Interviewer: The target is a sigma factor from Nocardioides: MTTTPPRPTVVPDALDDTLAHLVQRASVGDLEAFGELYDATAGPVYGLALDVLGDADLACEVVREAFAELWAYAPSWTPAHGPAAAWIVATTHRLAVAHVRTHGTAVPAGPSNAAPVLDGLDPDEQHAVRLVYFGGRTVSQVAHSTGTSDGVVAGRLGSALRAIRDAARRDDVA

The starting nanobody, numbered sequentially along its chain, is: QVQLVETGGGLVQPGGSLRLSCTASGFTISNKFMTWYRQAPGKQRELVAVIGSSGSLTNYTDSVRGRFTISRDNTKNMVYLQMNSLKPEDTAVYYCNVLWSDSWGQGTQVTVSS

Structure prediction before any mutation:
């Protein structure tokens, strides 16, 4: 087995169709689709980041940043840009390389610059995002552990992800 | 020990049916996309079907669409492939795997013969 996590060199049509479908649904605010996208791709995203960085904590930060960016910019992605897998890999690689430059031999910009989007969320929103997308819990598991309903947890996730997308639009790359 | 074990293969006549099972041990499949692949002699391993972590999202390669159904039971840590209207072209070793994994089990042989 190679030291590199498996990534498709050639993505079967059914897999590519599935990933593209999930990105398109996420682009219109479908949180369940975004959760499925995370489940489908978080492993390869982490593996790529780990291969570039050699550091598990930094790789986890890249995972968080990558999925925040994928969510924020899903509305701008179309199949004309190429396969969804290619976009996900390119996003991950760019973020991992940025961490190498920050943490290699130069004075670091600081971890807060790497994930500012999450730090700006309301505490309940941040907690929900961390447990569901980064802690491996389902909406129902979070609801049970916090003594609330699936609907409340889903609402917190929706608010958090909306805030992330709005912040991305305000940051205006011009 | 992390393991995926495929069962349910066998010899069947064209038009027949088989149900393949995949049992995972040493890890939980509940947050993972699961796949069935197959490999005929002299050919590359090819995707057959994929199922999302909740079981609600499924997709298939064109050659099996409408004939095969992938399903999962997360409480039993199992994945299934119901194969109907089998054709000689479906003859292969069938493998279950986690999406993107290159660690393969022994597979289960399906032979469709007239």
């Amino acid at each position: 087995m190679t030291t590199t996590p498996p990534r498709p060199t050639v993505v079967p049509d059914a897999l590519d169709d599935t990933l593209a479908h999930l990105v398109q649904r996420a682009s219109v605010g479908d949180l369940e689709a975004f959760g499925e996208l995370y489940d489908a791709t978080a492993g390869p995203v982490y593996g790529l980041a780990l291969d570039v960085l050699g550091d598990a904590d930094l790789a986890c930060e890249v995972v968080r940043e990558a999925f925040a960016e994928l969510w924020a910019y899903a509305p701008s992605w179309t199949p004309a840009h190429g396969p969804a897998a290619a976009w996900i890999v390119a996003t991950t690689h760019r973020l991992a390389v940025a961490h190498v430059r920050t943490h290699g031999t130069a004075v670091p910009a600081g971890p807060s610059n790497a994930a500012p989007v999450l730090d700006g969320l309301d505490p309940d929103e941040q907690h929900a995002v961390r447990l569901v997308y980064f802690g491996g819990r389902t909406v129902s598991q979070v609801a049970h552990s916090t003594g609330t309903s699936d609907g409340v947890v889903a609402g917190r996730l929706g608010s958090a992800l909306r805030a992330i997308r709005d912040a991305a639009r305000r940051d205006d790359v011009a | 020990q992390v393991q995926l074990v495929e069962t349910g293969g066998g010899l069947v006549q064209p038009g027949g049916s088989l149900r393949l099972s995949c049992t995972a041990s040493g890890f939980t499949i509940s947050n993972k996309f699961m796949t069935w692949y197959r490999q005929a002699p002299g050919k590359q391993r090819e995707l057959v079907a994929v199922i999302g972590s909740s079981g609600s999202l499924t997709n298939y390669t064109d050659s099996v669409r409408g004939r095969f159904t992938i399903s999962r039971d997360n409480t039993k840590n199992m994945v299934y492939l119901q194969m109907n209207s089998l054709k000689p072209e479906d003859t292969a070793v069938y493998y279950c795997n986690v999406l993107w994994s290159d660690s393969w089990g022994q597979g289960t042989q399906v032979t469709v013969s007239s």

Designer: The structures and binding effects are a prediction model's best guesses, and none is measured.

Interviewer: The first trial is L99I in the binder's CDR3, where leucine rests against target L15 and A40. What happens?

Designer: It ranks better and becomes the parent, the design to beat. I99 keeps L15 but leaves A40. Its branched shape may fit better, though the contacts don't explain the gain.

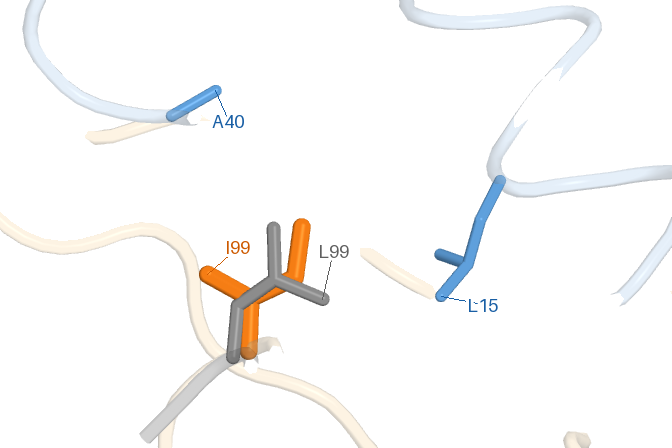
L99I near target L15 and A40, with the old side chain gray, the new one orange and target residues blue. Each close-up shows one of several predicted models, with close polar atoms joined by dashes; the text goes by what most predictions agree on, which may be fewer bonds.

Interviewer: What about N59Q with I99W? In CDR2, N59 lies against target A14 and hydrogen-bonds to its backbone and to T18, while I99 touches L15.

Designer: The pair is predicted to bind far worse, with no reliable placement on the target. Glutamine could overreach those bonds or tryptophan could crowd L15, but their effects can't be separated.

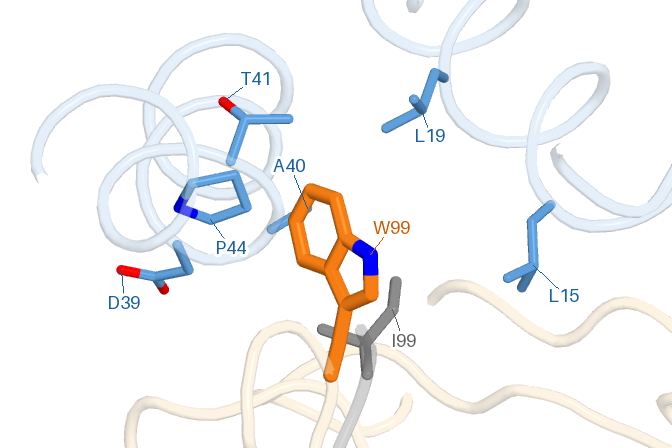
I99W laid onto the parent's pose, near target L15, L19, A40 and P44.

Interviewer: And L57F? That CDR2 leucine sits against target T18 and L22.

Designer: It is expected to reduce affinity sharply, and the binder's position becomes uncertain. A rigid ring may be too bulky beside this helix.

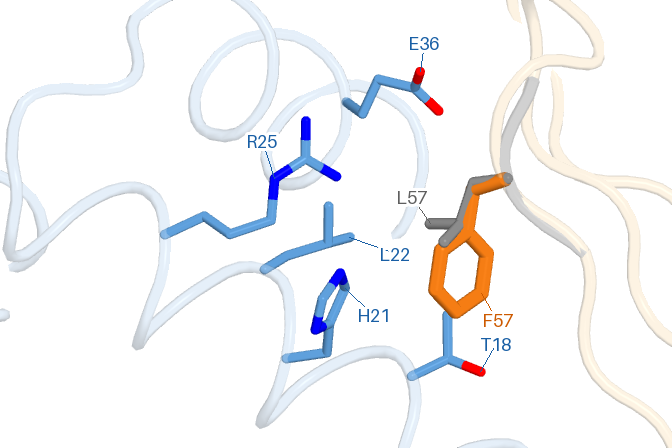
L57F laid onto the parent's pose, near target T18, H21 and L22.

Interviewer: Take T35Q with N59D. T35 in CDR1 only grazes target L15, and N59 bonds to A14 and T18.

Designer: Together they rank far worse and yield no trustworthy complex. Aspartate loses asparagine's hydrogen-bond donor and brings negative charge near target D17, while glutamine adds polar bulk by L15. Either could be responsible.

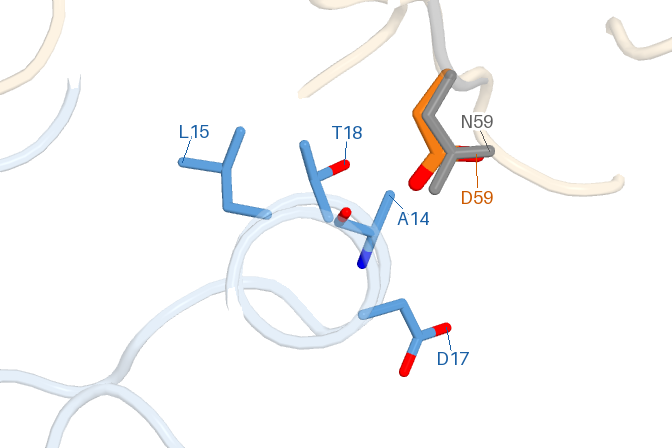
N59D laid onto the parent's pose, near target A14, D17 and T18.

Interviewer: How does L57Y fare, replacing the leucine against T18 and L22?

Designer: Predicted binding is worse, so leucine stays. Tyrosine meets target H21 instead of those two residues, suggesting that a ring doesn't fit where leucine sits.

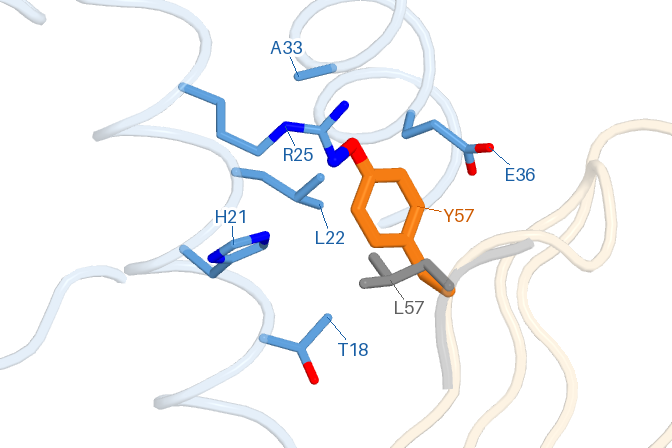
L57Y near target T18, H21 and L22.

Interviewer: In CDR1, F33 lies across target L22, E36, D39 and A40. What does F33K do?

Designer: It is predicted to diminish binding severely, leaving no dependable pose. Despite the nearby acids, this spot probably needs a broad nonpolar surface that lysine can't supply.

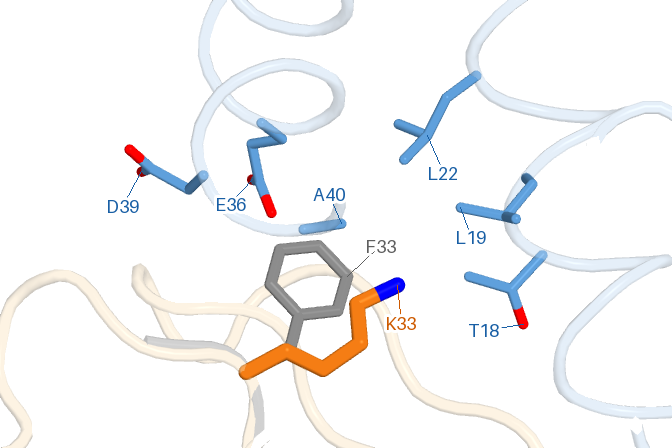
F33K laid onto the parent's pose, near target L22, E36, D39 and A40.

Interviewer: And N31K, also in CDR1, where asparagine just brushes target D39?

Designer: That replacement is expected to enhance affinity and joins L99I in the parent. K31 forms a salt bridge with D39, so added reach and positive charge likely make a marginal contact useful.

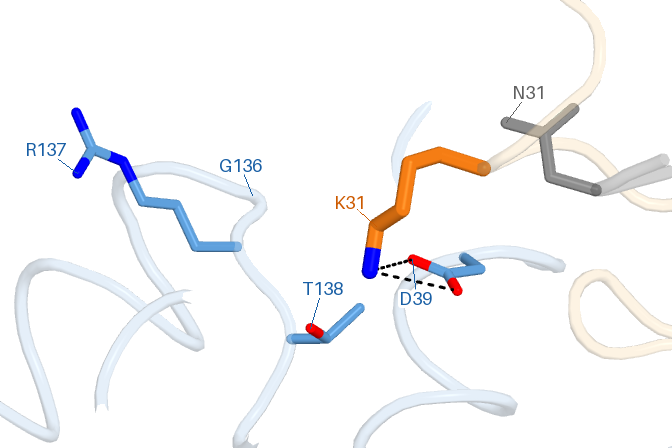
N31K near target D39 and R137.

Interviewer: Consider S56K with L57T in CDR2. S56 hardly reaches target E36, and L57 leans on T18 and L22.

Designer: The pair ranks better, and both carry forward. K56 makes a salt bridge with target E32, and T57 trades nonpolar packing for a hydrogen bond to E36. Binder S54 also gains a backbone hydrogen bond to E36. Both replacements seem suited to this acidic patch, but neither can be credited alone.

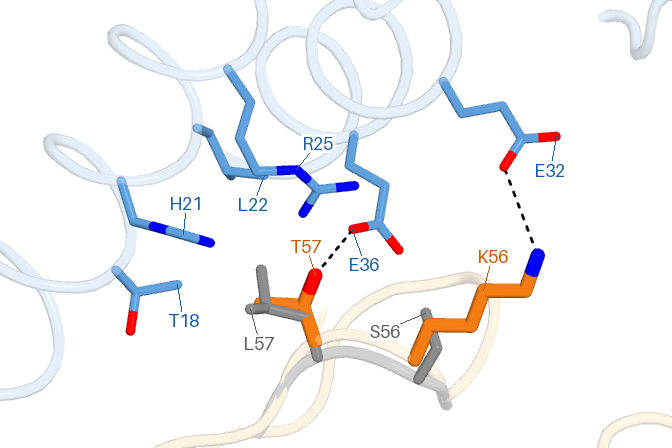
S56K and L57T near target T18, L22, E32 and E36.

Interviewer: F33Y adds a hydroxyl to the ring covering L22, E36, D39 and A40. What follows?

Designer: The variant is predicted to bind much worse. Y33 hydrogen-bonds to E36 and keeps the other contacts except L22. However, E36 loses its bond to binder T57 and its backbone bond with S54. The hydroxyl may be disrupting a better arrangement around that glutamate.

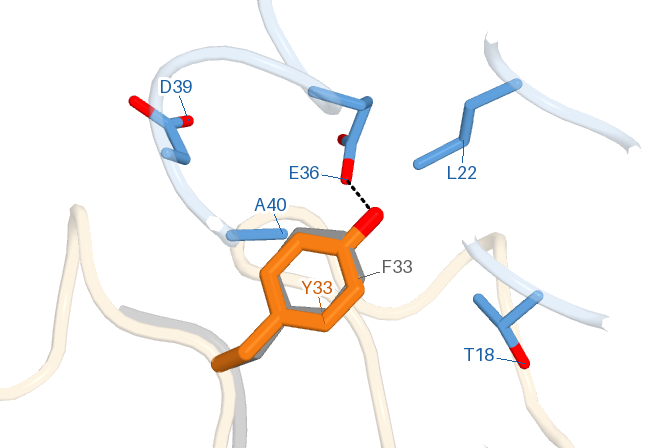
F33Y near target L22, E36, D39 and A40.

Interviewer: S53 in CDR2 has a backbone hydrogen bond with target E36, and both touches and hydrogen-bonds to D39. What about S53I?

Designer: Expected affinity drops steeply. Isoleucine still touches D39, but both hydrogen bonds go, as do neighboring S54's two bonds to E36. A bulky side chain without a hydroxyl probably unsettles the loop.

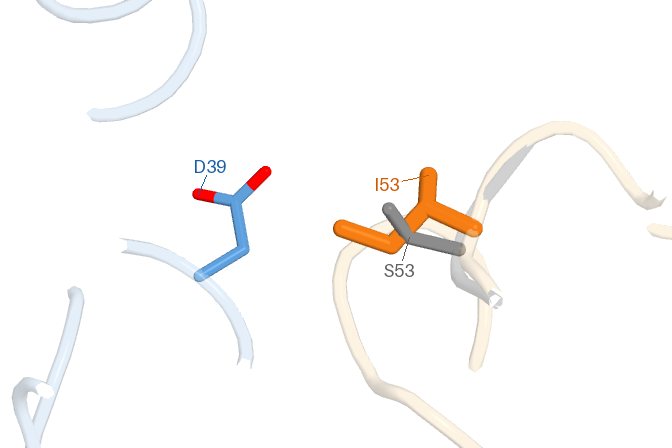
S53I near target D39, with the parent laid onto the new pose.

Interviewer: And S53D, replacing that same serine bonded to E36 and D39?

Designer: It ranks far below the parent. D53 presses a negative charge against D39, and positions 53 and 54 again lose their hydrogen bonds. Repulsion likely compounds the loss of serine's small hydrogen-bond donor.

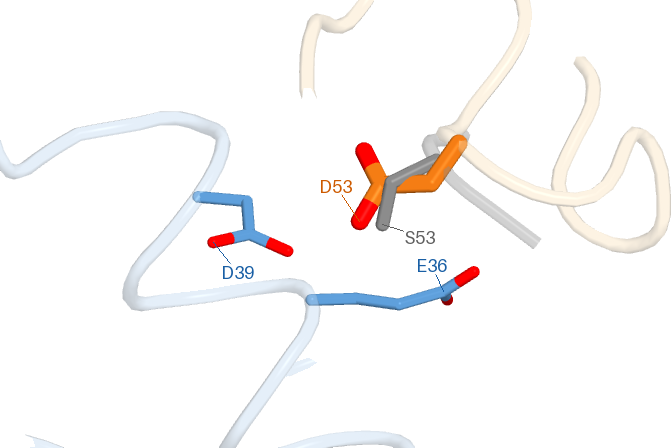
S53D near target E36 and D39.

Interviewer: S54 holds target E36 through side-chain and backbone hydrogen bonds. How does S54L do?

Designer: Predicted binding is about unchanged, and the parent keeps serine. Leucine retains the backbone bond and settles against E32 and E36, which may offset the missing hydroxyl.

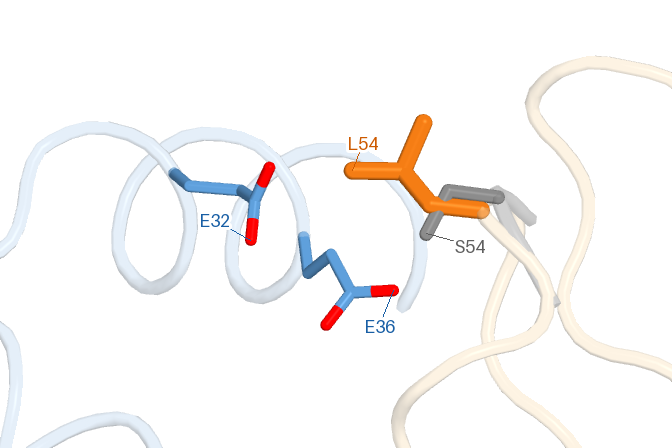
S54L near target E32 and E36.

Interviewer: What about K31D with F33I? K31 pairs with target D39, and F33 covers L22, E36, D39 and A40.

Designer: These are predicted to diminish binding greatly, with no convincing docking. Aspartate would face a like charge and isoleucine removes the ring, but this trial can't apportion the loss.

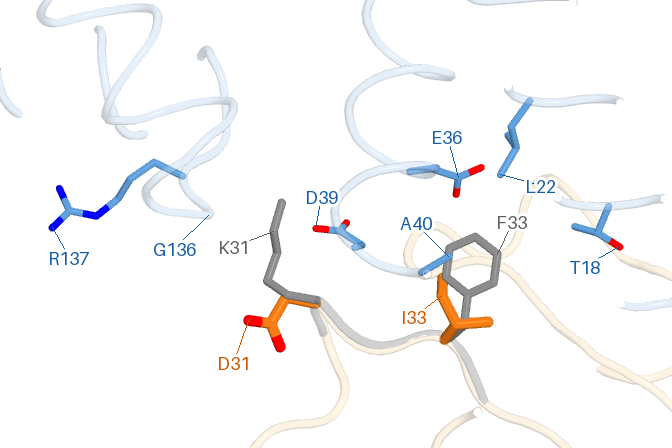
K31D and F33I laid onto the parent's pose, near target L22, E36, D39 and A40.

Interviewer: And F33L by itself, against those same four target residues?

Designer: It ranks much worse, and its placement is unreliable. Leucine is nonpolar too, so phenylalanine's size and flat shape probably matter.

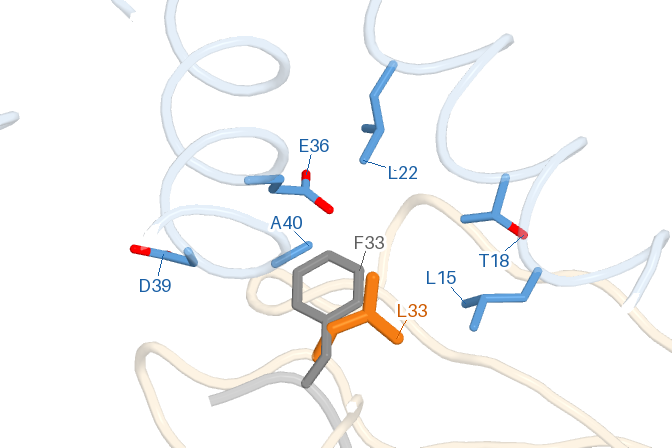
F33L near target L22, E36, D39 and A40.

Interviewer: T57 hydrogen-bonds to target E36. What does T57K do?

Designer: A large reduction in affinity is expected, and no credible pose emerges. Lysine could in principle pair with E36, but it may be too long here, as the rings may be too bulky, and target R25 could repel it.

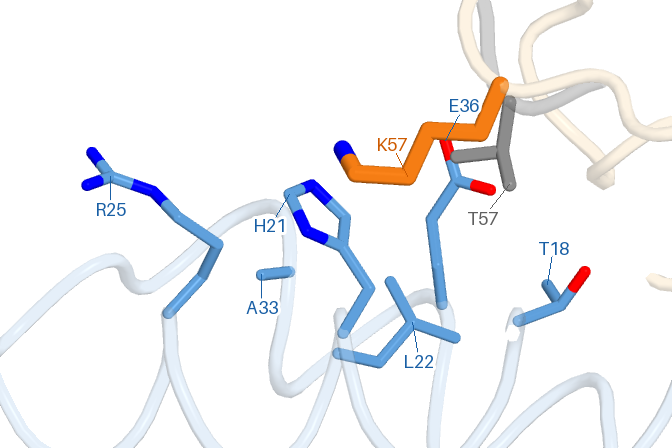
T57K laid onto the parent's pose, near target L22, R25 and E36.

Interviewer: Which design comes out best overall?

Designer: The one carrying N31K, S56K, L57T and L99I. It ranks far better than the start, with a confidently predicted interface: QVQLVETGGGLVQPGGSLRLSCTASGFTISKKFMTWYRQAPGKQRELVAVIGSSGKTTNYTDSVRGRFTISRDNTKNMVYLQMNSLKPEDTAVYYCNVIWSDSWGQGTQVTVSS

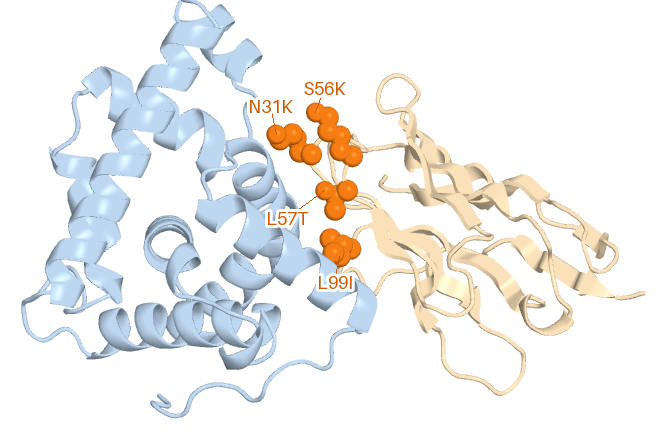
The final complex, with the target pale blue, the binder pale orange and side chains that differ from the start as orange spheres.

Interviewer: What does this target want from a binder?

Designer: The predictions favor nonpolar cover for target L15, supplied by binder L47, V50, I99 and W100. W100 also reaches V11, L19 and P44 and bonds to A40's backbone, while N59 bonds to A14 and T18. These contacts persist in the best design, though only position 99 is varied alone.

Along the acidic stretch of target E32, E36 and D39, they favor phenylalanine at binder position 33, serine at 53 and lysine at 31, plus lysine at 56 together with threonine at 57. Position 54 accepts serine or leucine.

They disfavor rings or lysine at 57, bulk or negative charge at 53, and every replacement tried for F33. Even beside the target's acids, lysine is predicted to help only in some places, apparently where it has room and displaces no important contact.